# A minibinder against Corynebacterium DNA polymerase III subunit epsilon

Target sequence: MSNGNHHLSREERRARRQAELERAPFVVATVQTSGIHPASARMVAIDLATFTPSGELDEHVHHVLNPKADPGPPHLHGLSKEEVAAAPTFAGVAKSICRMIDGRTLITFDMALTWGFIVSESKRAIAHNRRAHAPKQRRRRGGKRNRSNFGHVPKPVALIDMLTTVRRTGATIEDERLRGVARQWGLFDGSPQASRERASVPEAEFSFESTQLTWDLYAAIENPVSYKAEELKADRCGLQRTVLRVDAAQADAAAENPGAYQPGGSLQPGMEVVLTPQIELPDTEIIQAAIDAGLSYSEKLGRGSSLVICNHTQDLKGKAMHAQRKNIPLMADTAFVELARQAATAAEN

Starting binder sequence: MAFLDGLPPKERQREFSAYAEGLIRRVEQALRDGAPDEVLRALLQEVKDARKAAREVFDTDEDDDEDAREARDIADILLHNWRNQLLDAL

Co-folded model of the target and the binder:
């Protein structure tokens, strides 16, 4: 007999799902949590909205969640202990969350935190489901060796980090909270303040507004920063972080290193860049600019280093001091990024 | 900062990590207690200073120390998120 739907074939269900994904290829997620460590804290709400490419809201799902643990103070999330206690667990709604995320581009304001909690809670739900079935049945039948379908971590086709995106615009960000950033972009005209006033607004309304503002930021800013899930790794706190720095340091050079940068000249493919702590731009922005320009990145200063990024010119320490001693040129981070972007643009032609 | 001056790199990293964990606890407690705005502003400045210091404390020339780079990145993200919680309360 046929499929899981009484009247639809597997091919028909696949076609329906594909059409759903083509209609609304984006999903925005907002989470409320008991703390900021995904490895130890818990999600107490998730808000998910799908969008068409033209920006129309397609589907909206909101879940308050019972973590079966301390939900944290209400000023963090706006939920009472009674609301949390009455809610389903993450495991109870995991299929709904996967359905909203699987096969879509997942847009978040703070990706390390938001995706971190989605991954950590999904893994907890999978582990819980295995324990609920395995101890009394799988041990007797040797089931410890197979991986039954206990759910999965959601599978977005890409992840968007709007906070990193706004940082890469070059604008000075006065207030890096969602509503502060949104106000700076003319998308929000209220106060970006704060948990005392948040307590008077229902959490679902606050989270949905956050979801909408995150979408509005995505729609307003060109060239959003995008990752694949495999480019991200959970750190020991469960925060999902790019491995760009590690991957860039381990990558094969795109071209043979032409030697030291000549001050006043252009950047040449294969030049090797080393960073110092004396920078103001995020290191991932500088590293990405280098990779886009065909340069290499190294963690260590060596004889092959072409250029060292440092905003200081006096009282040099560490790598910058050693670079000066080796006659390897120093360059300020903003100057480097500008030159790298110029080199990347020239290569298009 | 000054309390880290003169320490060997690994000891400086341990001392900074202990300081950062203590700072995070103080921020969390102050927010739970509904501390006055003056207290929250002082903590906000301390968090901003700690974020900058983390880059120097965990960035060394000596070895490709993946654990130290991870610790720096975690401290920066955690201090950023607590900075935002402080701003939300102000």
């Amino acid at each position: 007999m046929s499929n899981g739907n009484h009247h639809l074939s597997r091919e028909e269900r696949r076609a329906r799902r594909q059409a759903e994904l083509e209609r609304a290829p984006f999903v925005v997620a907002t989470v409320q949590t008991s703390g900021i460590h995904p490895a130890s804290a818990r999600m107490v709400a998730i808000d998910l909205a799908t969008f068409t490419p033209s920006g129309e809201l397609d589907e909206h799902v909101h879940h308050v969640l019972n973590p079966k643990a301390d939900p944290g103070p209400p000023h963090l999330h706006g939920l009472s202990k009674e609301e949390v206690a009455a809610a389903p667990t993450f495991a109870g709604v995991a299929k709904s969350i996967c359905r909203m995320i699987d096969g879509r581009t997942l847009i978040t304001f703070d990706m390390a935190l938001t995706w971190g909690f989605i991954v950590s809670e999904s893994k907890r739900a999978i582990a819980h489901n295995r324990r609920a079935h395995a101890p009394k049945q799988r041990r007797r039948r040797g089931g410890k060796r197979n991986r039954s379908n206990f759910g999965h971590v959601p599978k977005p086709v890409a992840l968007i980090d709007m906070l990193t995106t706004v940082r890469r615009t070059g604008a000075t960000i006065e207030d890096e909270r969602l509503r502060g950033v949104a106000r700076q972009w003319g998308l929000f005209d209220g106060s970006p303040q704060a948990s005392r006033e948040r307590a008077s607004v229902p959490e679902a309304e606050f989270s949905f507004e956050s979801t909408q503002l995150t979408w509005d930021l995505y729609a307003a800013i060109e060239n959003p920063v995008s990752y694949k899930a495999e480019e991200l790794k959970a750190d020991r706190c469960g925060l999902q972080r790019t491995v760009l720095r590690v991957d860039a340091a381990q990558a094969d050079a795109a071209a043979e290193n032409p030697g030291a940068y000549q001050p006043g000249g252009s950047l040449q493919p294969g030049m090797e860049v080393v960073l110092t702590p004396q920078i103001e731009l995020p290191d991932t922005e500088i590293i990405q600019a280098a990779i886009d320009a065909g340069l290499s990145y190294s963690e260590k200063l060596g004889r092959g280093s072409s250029l060292v990024i440092c905003n200081h010119t006096q009282d040099l320490k560490g790598k910058a001091m050693h670079a000066q001693r080796k006659n390897i040129p120093l360059m300020a981070d903003t100057a480097f990024v500008e030159l790298a972007r110029q080199a990347a643009t020239a290569a298009e032609n | 900062m000054a309390f880290l001056d003169g320490l060997p790199p690994k000891e400086r990293q341990r001392e900074f990590s202990a300081y950062a964990e203590g700072l995070i606890r103080r921020v969390e407690q102050a927010l739970r207690d509904g501390a006055p705005d003056e207290v929250l502003r002082a903590l906000l400045q301390e968090v901003k200073d700690a974020r900058k210091a983390a880059r120097e404390v965990f960035d060394t020339d000596e070895d490709d120390d993946e654990d130290a780079r991870e610790a720096r990145d975690i401290a920066d993200i955690l201090l950023h998120n607590w900075r935002n919680q402080l701003l939300d309360a102000l």

The target was the epsilon subunit of DNA polymerase III from Corynebacterium, possibly a single domain of it, and the binder was a helical protein of 90 residues. Binder helix 3 ran along the site, from the target's charged Arg241, Arg245 and Glu299, across a largely nonpolar stretch around Ile36, Cys237 and Leu239, to Arg177 and Ala194. Helix 2 and the loop after it lay near the target's Pro277 and Lys319.

All structures and effects on binding were computed rather than measured, with each outcome reflecting a model's assessment of the predicted interface. Each round made a mutation in the best binder so far, called the reference, and compared the two.

## Helix 3 and the loop leading into it

Round 1 tested Ala71Gln in helix 3, where the alanine only grazed the target's Arg236. Predicted binding was essentially unchanged, and the reference stayed as it was. Glutamine also just brushed Arg236, although the binder's neighbouring Glu70 now rested against that residue. The longer polar side chain apparently found no partner of its own.

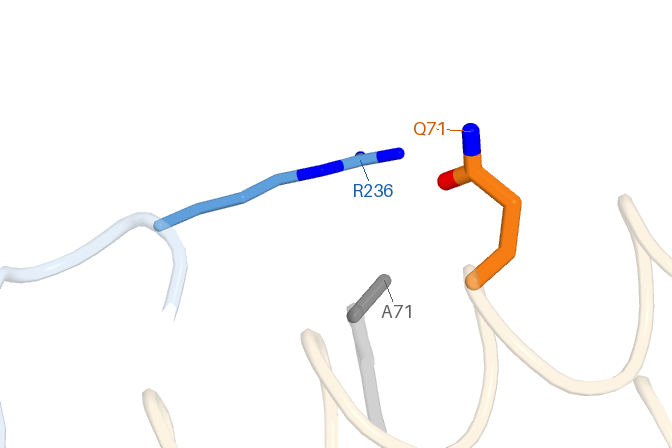
Ala71Gln beside target Arg236, with the old side chain in gray, the new one in orange and the target in blue. Here and below, any dashes link polar atoms that lie close in one sampled model; the description keeps to bonds found in a majority of the models.

In round 2, Asp61Gln replaced a loop aspartate that lay against the target's Lys319. The model found this variant about as likely to bind, so it was set aside. Glutamine had no lasting contact. Elsewhere, binder Glu70 gained a salt bridge to target Arg236 while binder Arg83 lost one to target Glu176, changes that may have offset each other.

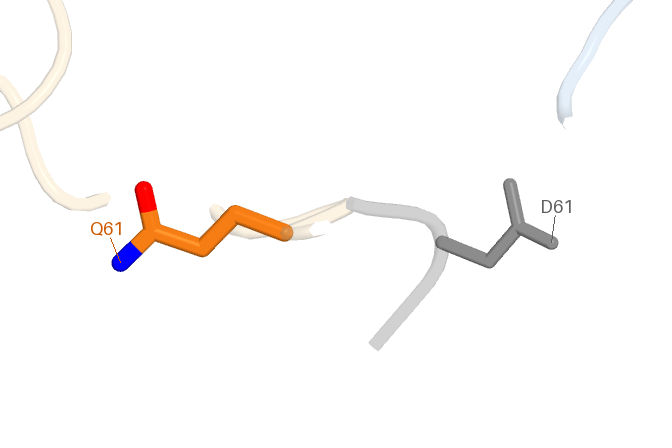
Asp61Gln, with the old binder laid onto the new pose and no target residue near enough to draw.

Round 3 introduced Ala75Tyr at a helix 3 position that had no regular contact with the target. The result was a predicted gain, and the variant became the reference. Tyrosine made no stable contact either, but binder Asp61 formed a salt bridge with target Lys319, and binder Asp88 a hydrogen bond to the backbone of target Ala194. The large ring may have acted indirectly, by changing how the helix sat.

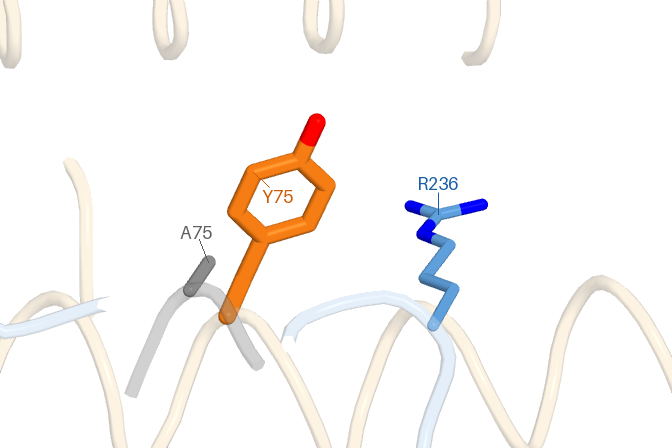
Ala75Tyr, shown with target Arg236.

## Helix 3 along the target's Arg236 and Arg245

Round 4 reversed a charge with Arg69Asp. The arginine had formed a salt bridge with the target's Glu299 and leaned on its Arg245, despite their shared positive charge. A large predicted loss followed, and arginine was retained. The model could no longer place the binder reliably, so the new contacts could not be read. A plausible explanation is that the short, negative aspartate gave up the pairing with Glu299 and repelled it instead.

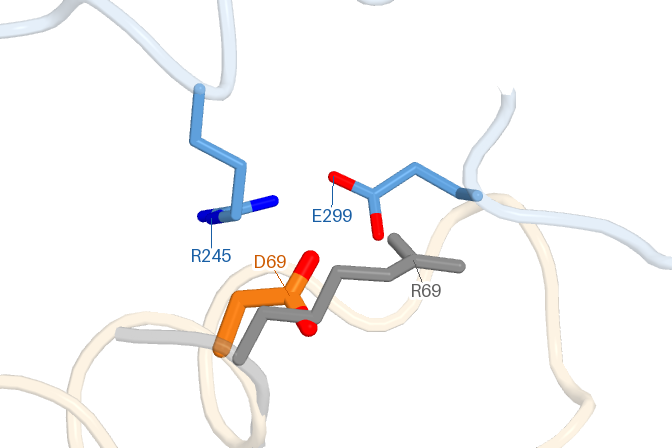
Arg69Asp laid onto the earlier design's pose, with target Arg245 and Glu299.

Ile74Trp, in round 5, enlarged a side chain that nestled against the target's Asp235 and Arg236. By the model, this variant was less likely to bind, and it was dropped. Tryptophan lay against target Arg236 and Cys237. Among other shifts, binder Arg69 lost its contacts with target Arg245 and Glu299, which suggests that the bulky ring displaced this part of the helix.

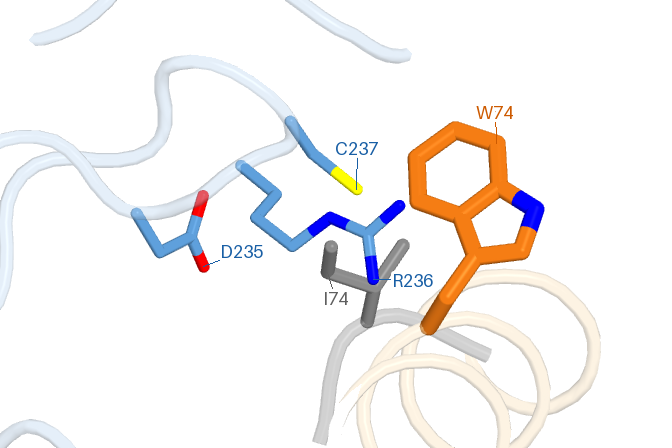
Ile74Trp with target Asp235, Arg236 and Cys237.

Round 6 tried Arg72Leu, at an arginine that sat near the target's like-charged Arg245 and formed a salt bridge with its Asp283. The mutation was predicted to diminish binding sharply and was not kept. No dependable bound arrangement emerged. Leucine cannot pair with an acidic group, so the arginine's charge may have been worth more than any repulsion from Arg245 cost.

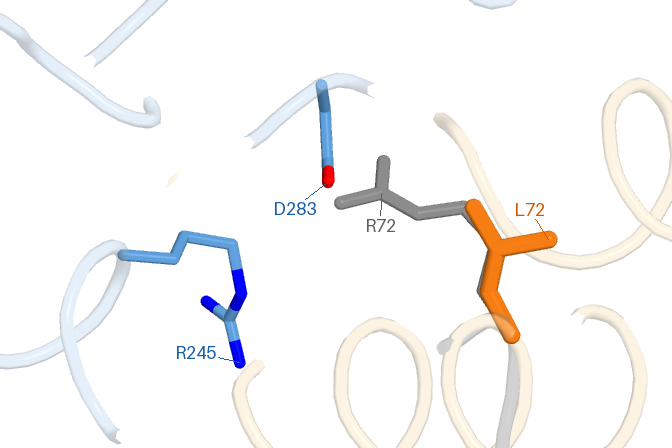
Arg72Leu laid onto the earlier design's pose, with target Arg245 and Asp283.

## Around the target's Ile36, Arg245 and Pro277

In round 7, Asn81Ala shortened a helix 3 residue that lightly touched the target's Ile36, Asp110 and Leu113. This was predicted to boost binding, and Ala81 joined Tyr75 in the reference. Alanine settled against Ile36, although binder Asp88 lost its hydrogen bond to target Ala194. A methyl group probably suited this mostly nonpolar spot better than an amide, which is costly to remove from water without a hydrogen-bonding partner.

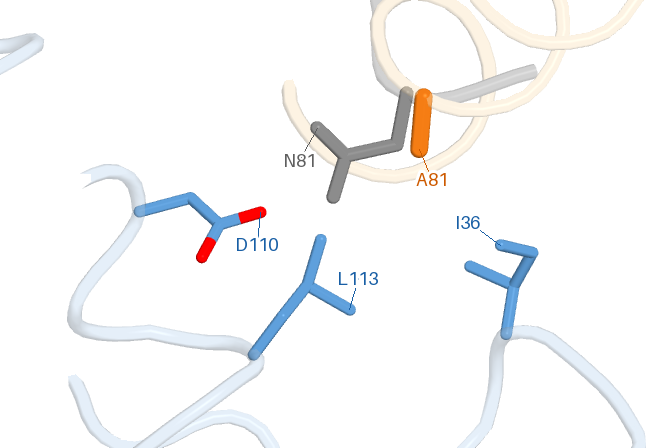
Asn81Ala among target Ile36, Asp110 and Leu113.

Round 8 made Arg72Met. In this reference, the arginine's only notable interaction was its closeness to the target's Arg245. The outcome was a predicted loss, so arginine stayed. Methionine held no consistent contact, and binder Ile77 came away from target Arg241, though contacts appeared farther along the helix. Both nonpolar replacements thus fared worse, hinting that a charged side chain was useful here, but the contacts did not fully explain why.

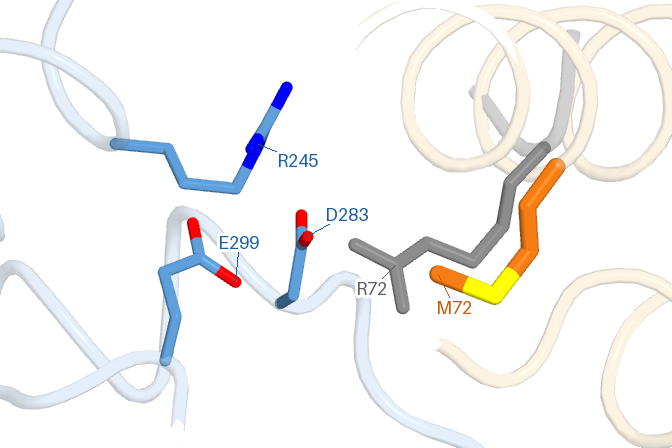
Arg72Met with target Arg245, Asp283 and Glu299.

Round 9 turned to the loop with Asp59Asn. The aspartate had rested on the target's Pro277 and formed a salt bridge with its Lys319. The model rated the variant more likely to bind, and it became the reference. Asparagine merely skimmed Pro277, and the salt bridge was gone. However, binder Arg72 no longer sat close to target Arg245, nor binder Asp73 to target Asp283. Relief of these like-charge pairings may have outweighed the lost contacts.

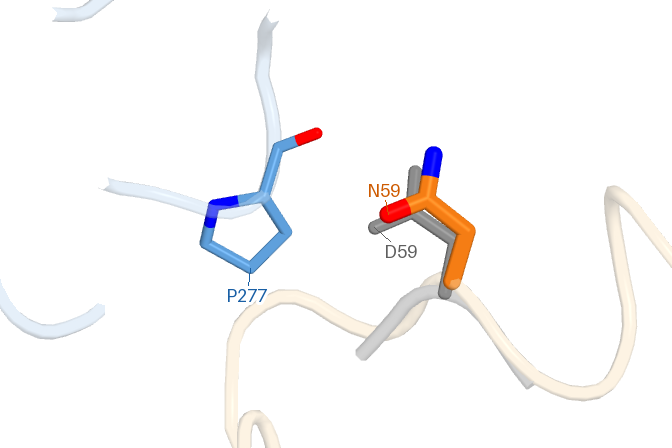
Asp59Asn near target Pro277, with the old binder laid onto the new pose.

Trp82Ala, in round 10, removed a large helix 3 ring that lay against the target's Ile36. It brought a predicted gain and was carried forward. Alanine scarcely reached Ile36, but binder Glu28, in helix 1, now hydrogen-bonded to that residue's backbone. Binder Tyr75 also gained a hydrogen bond to target Arg236, and binder Ile77 met target Leu113, while binder Arg32 left target Pro73. Removing the bulk probably let the helices seat more snugly.

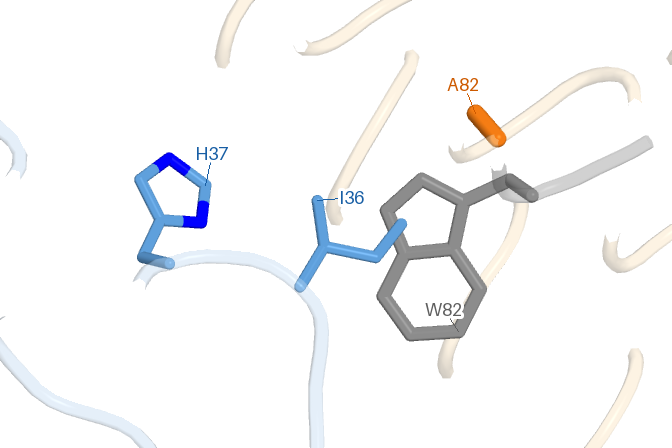
Trp82Ala beside target Ile36 and His37.

## The middle of helix 3 and the binder loop

Round 11 trimmed a side chain with Ile77Val, where isoleucine sat against the target's Ala112, Leu113 and Leu239. The prediction hardly moved, and the reference kept isoleucine. Valine touched the same residues, so this hydrophobic patch seemed to accept either branched side chain.

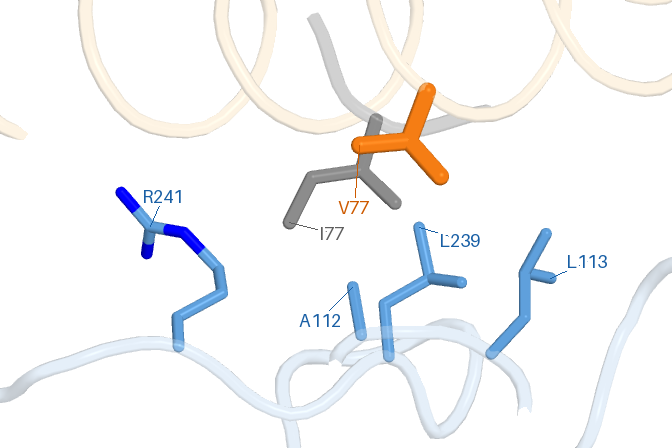
Ile77Val with target Ala112, Leu113, Leu239 and Arg241.

In round 12, Thr60Asp added a charge at a loop position that had no persistent target contact. There was neither a clear predicted gain nor a loss, and the mutation was left out. Aspartate likewise stayed clear of the target, which probably explains its indifference. Small changes elsewhere, including binder Glu66 meeting target Val246, had no evident net effect.

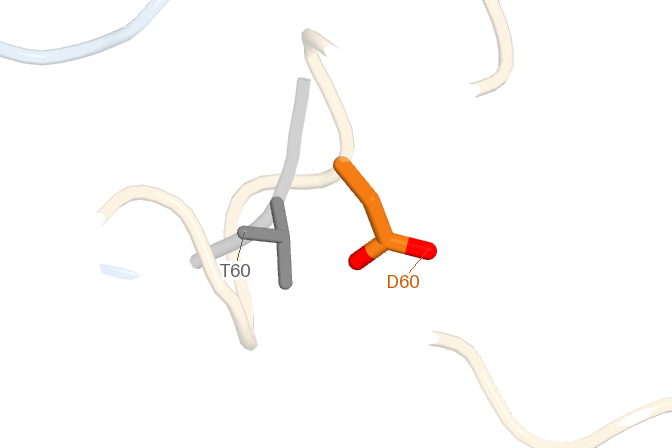
Thr60Asp, with the old binder laid onto the new pose and no target residue within drawing range.

Round 13 tested Asp61Ala, at a loop aspartate that by now had no steady partner on the target. Modelled binding remained about level, and the reference stood. Alanine brushed target Pro277, and binder Glu70 gained a salt bridge to target Arg236. Together with Asp61Gln, this suggested that the charge at position 61 mattered little.

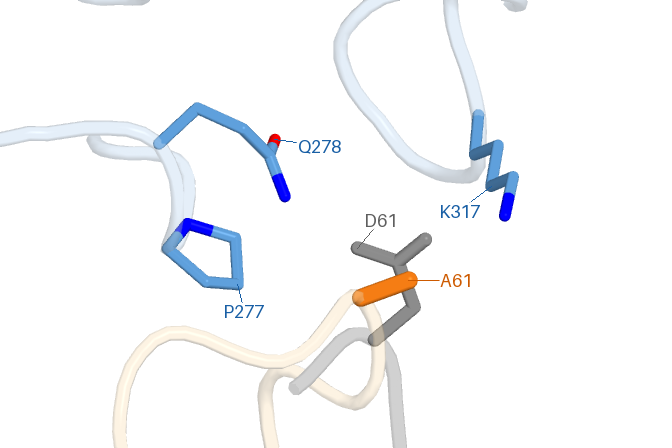
Asp61Ala with target Pro277, Gln278 and Lys317, the old binder laid onto the new pose.

## The end of helix 3 at the target's Arg177

Round 14 placed Asp88Pro near the binder's C terminus. The aspartate had formed a salt bridge with the target's Arg177, rested on its Ala194 and made a backbone hydrogen bond to its Ser195. The variant was far less likely to bind, by the model, and was discarded. Its position on the target was too uncertain to interpret. Proline lacks both the negative charge and a backbone NH, so it may have broken the salt bridge and distorted the helix; this round could not separate those effects.

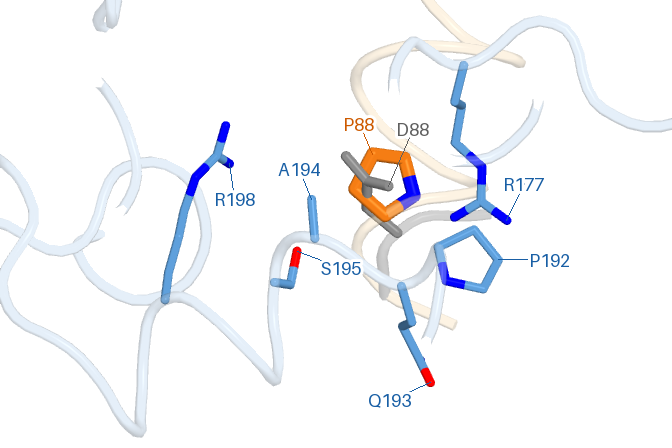
Asp88Pro laid onto the earlier design's pose, with target Arg177, Pro192, Gln193, Ala194, Ser195 and Arg198.

## Binder position 74 and the loop

In round 15, Ile74Tyr replaced an isoleucine that now fitted against the target's Asp235, Arg236 and Leu239. The predicted loss was large, and isoleucine remained. Tyrosine touched target Arg236 and Cys237 but not Asp235 or Leu239, and binder Ile77 parted from target Leu113. As with tryptophan, the ring seemed to unsettle neighbouring contacts.

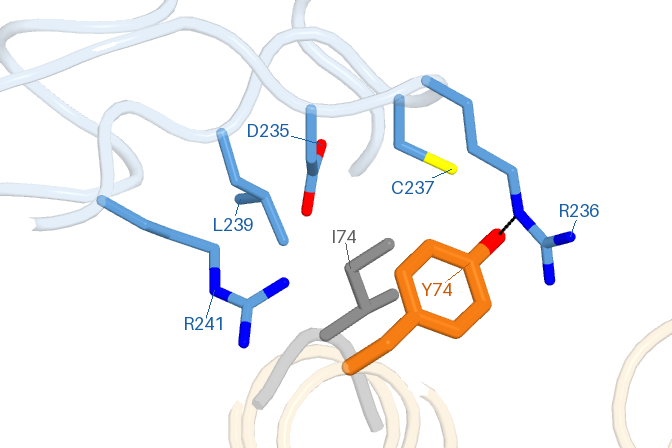
Ile74Tyr with target Asp235, Arg236, Cys237, Leu239 and Arg241.

Round 16 made Ile74Phe at the same isoleucine, giving a ring without the hydroxyl. It was predicted to diminish binding greatly and was also rejected. Phenylalanine reached target Asp235, Arg236 and Cys237 but missed Leu239, and binder Ile77 again lost target Leu113. Since all three aromatic residues did worse, the likely problem was shape rather than polarity. Size alone could not account for it, because tryptophan, tested in an earlier reference, cost the least.

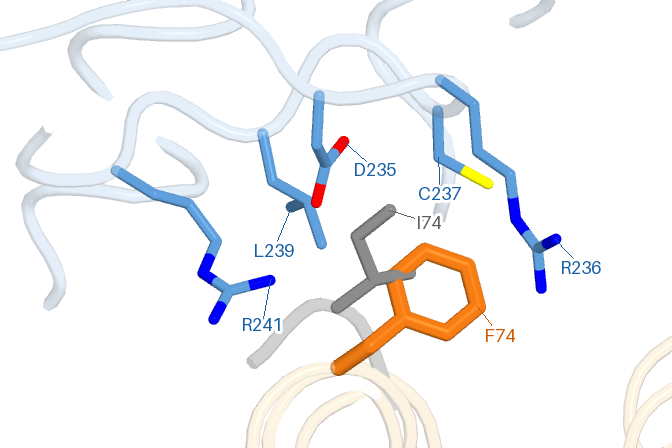
Ile74Phe with target Asp235, Arg236, Cys237, Leu239 and Arg241.

Glu62Val, in round 17, changed a loop glutamate that made no sustained contact with the target. Predicted binding was much the same, and the mutation was not adopted. Valine did not engage the target either, consistent with a position outside the interface. Binder Ala81 lost its packing against target Ile36, at no apparent cost.

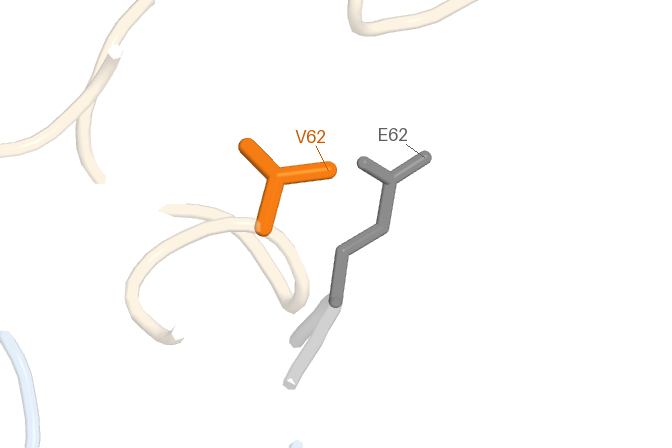
Glu62Val, with the old binder laid onto the new pose and no target residue close enough to show.

## The interface as a whole

The best design was the reference established in round 10, carrying Asp59Asn/Ala75Tyr/Asn81Ala/Trp82Ala. By the model, it was far more likely to bind than the starting design.

Final binder sequence: MAFLDGLPPKERQREFSAYAEGLIRRVEQALRDGAPDEVLRALLQEVKDARKAAREVFNTDEDDDEDAREARDIYDILLHAARNQLLDAL

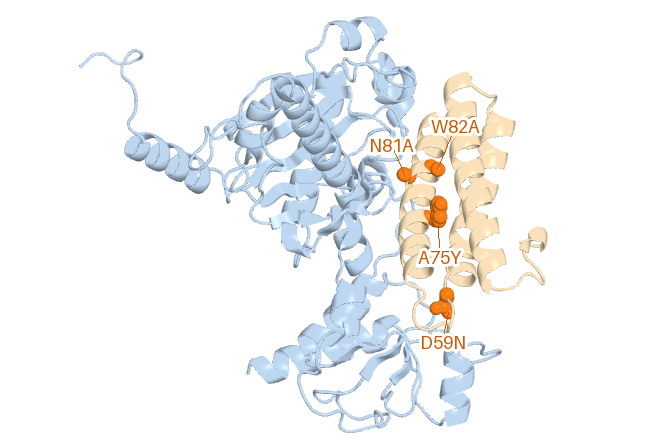
The whole final complex, with the target in pale blue, the binder in pale orange and the side chains that differ from the start as orange spheres.

The predictions favored a binder whose helix 3 carried the interface, with a nonpolar middle and charged anchors on either side. In the middle, they favored aliphatic side chains: Ile74 against target Asp235, Arg236 and Leu239, and isoleucine or valine at 77 against target Ala112, Leu113 and Leu239. The anchors were Arg69, paired with target Glu299, and Asp88, paired with target Arg177. Binder Asp73 and Leu78 also contacted the target but were never varied.

Near target Ile36, the model preferred small residues at binder positions 81 and 82. It also preferred tyrosine at 75, within reach of target Arg236, and neutral asparagine at 59, while loop positions 60 to 62 tolerated the changes tried. The predictions argued against an aromatic ring at 74, an acidic residue at 69, a nonpolar replacement for Arg72 and proline at 88.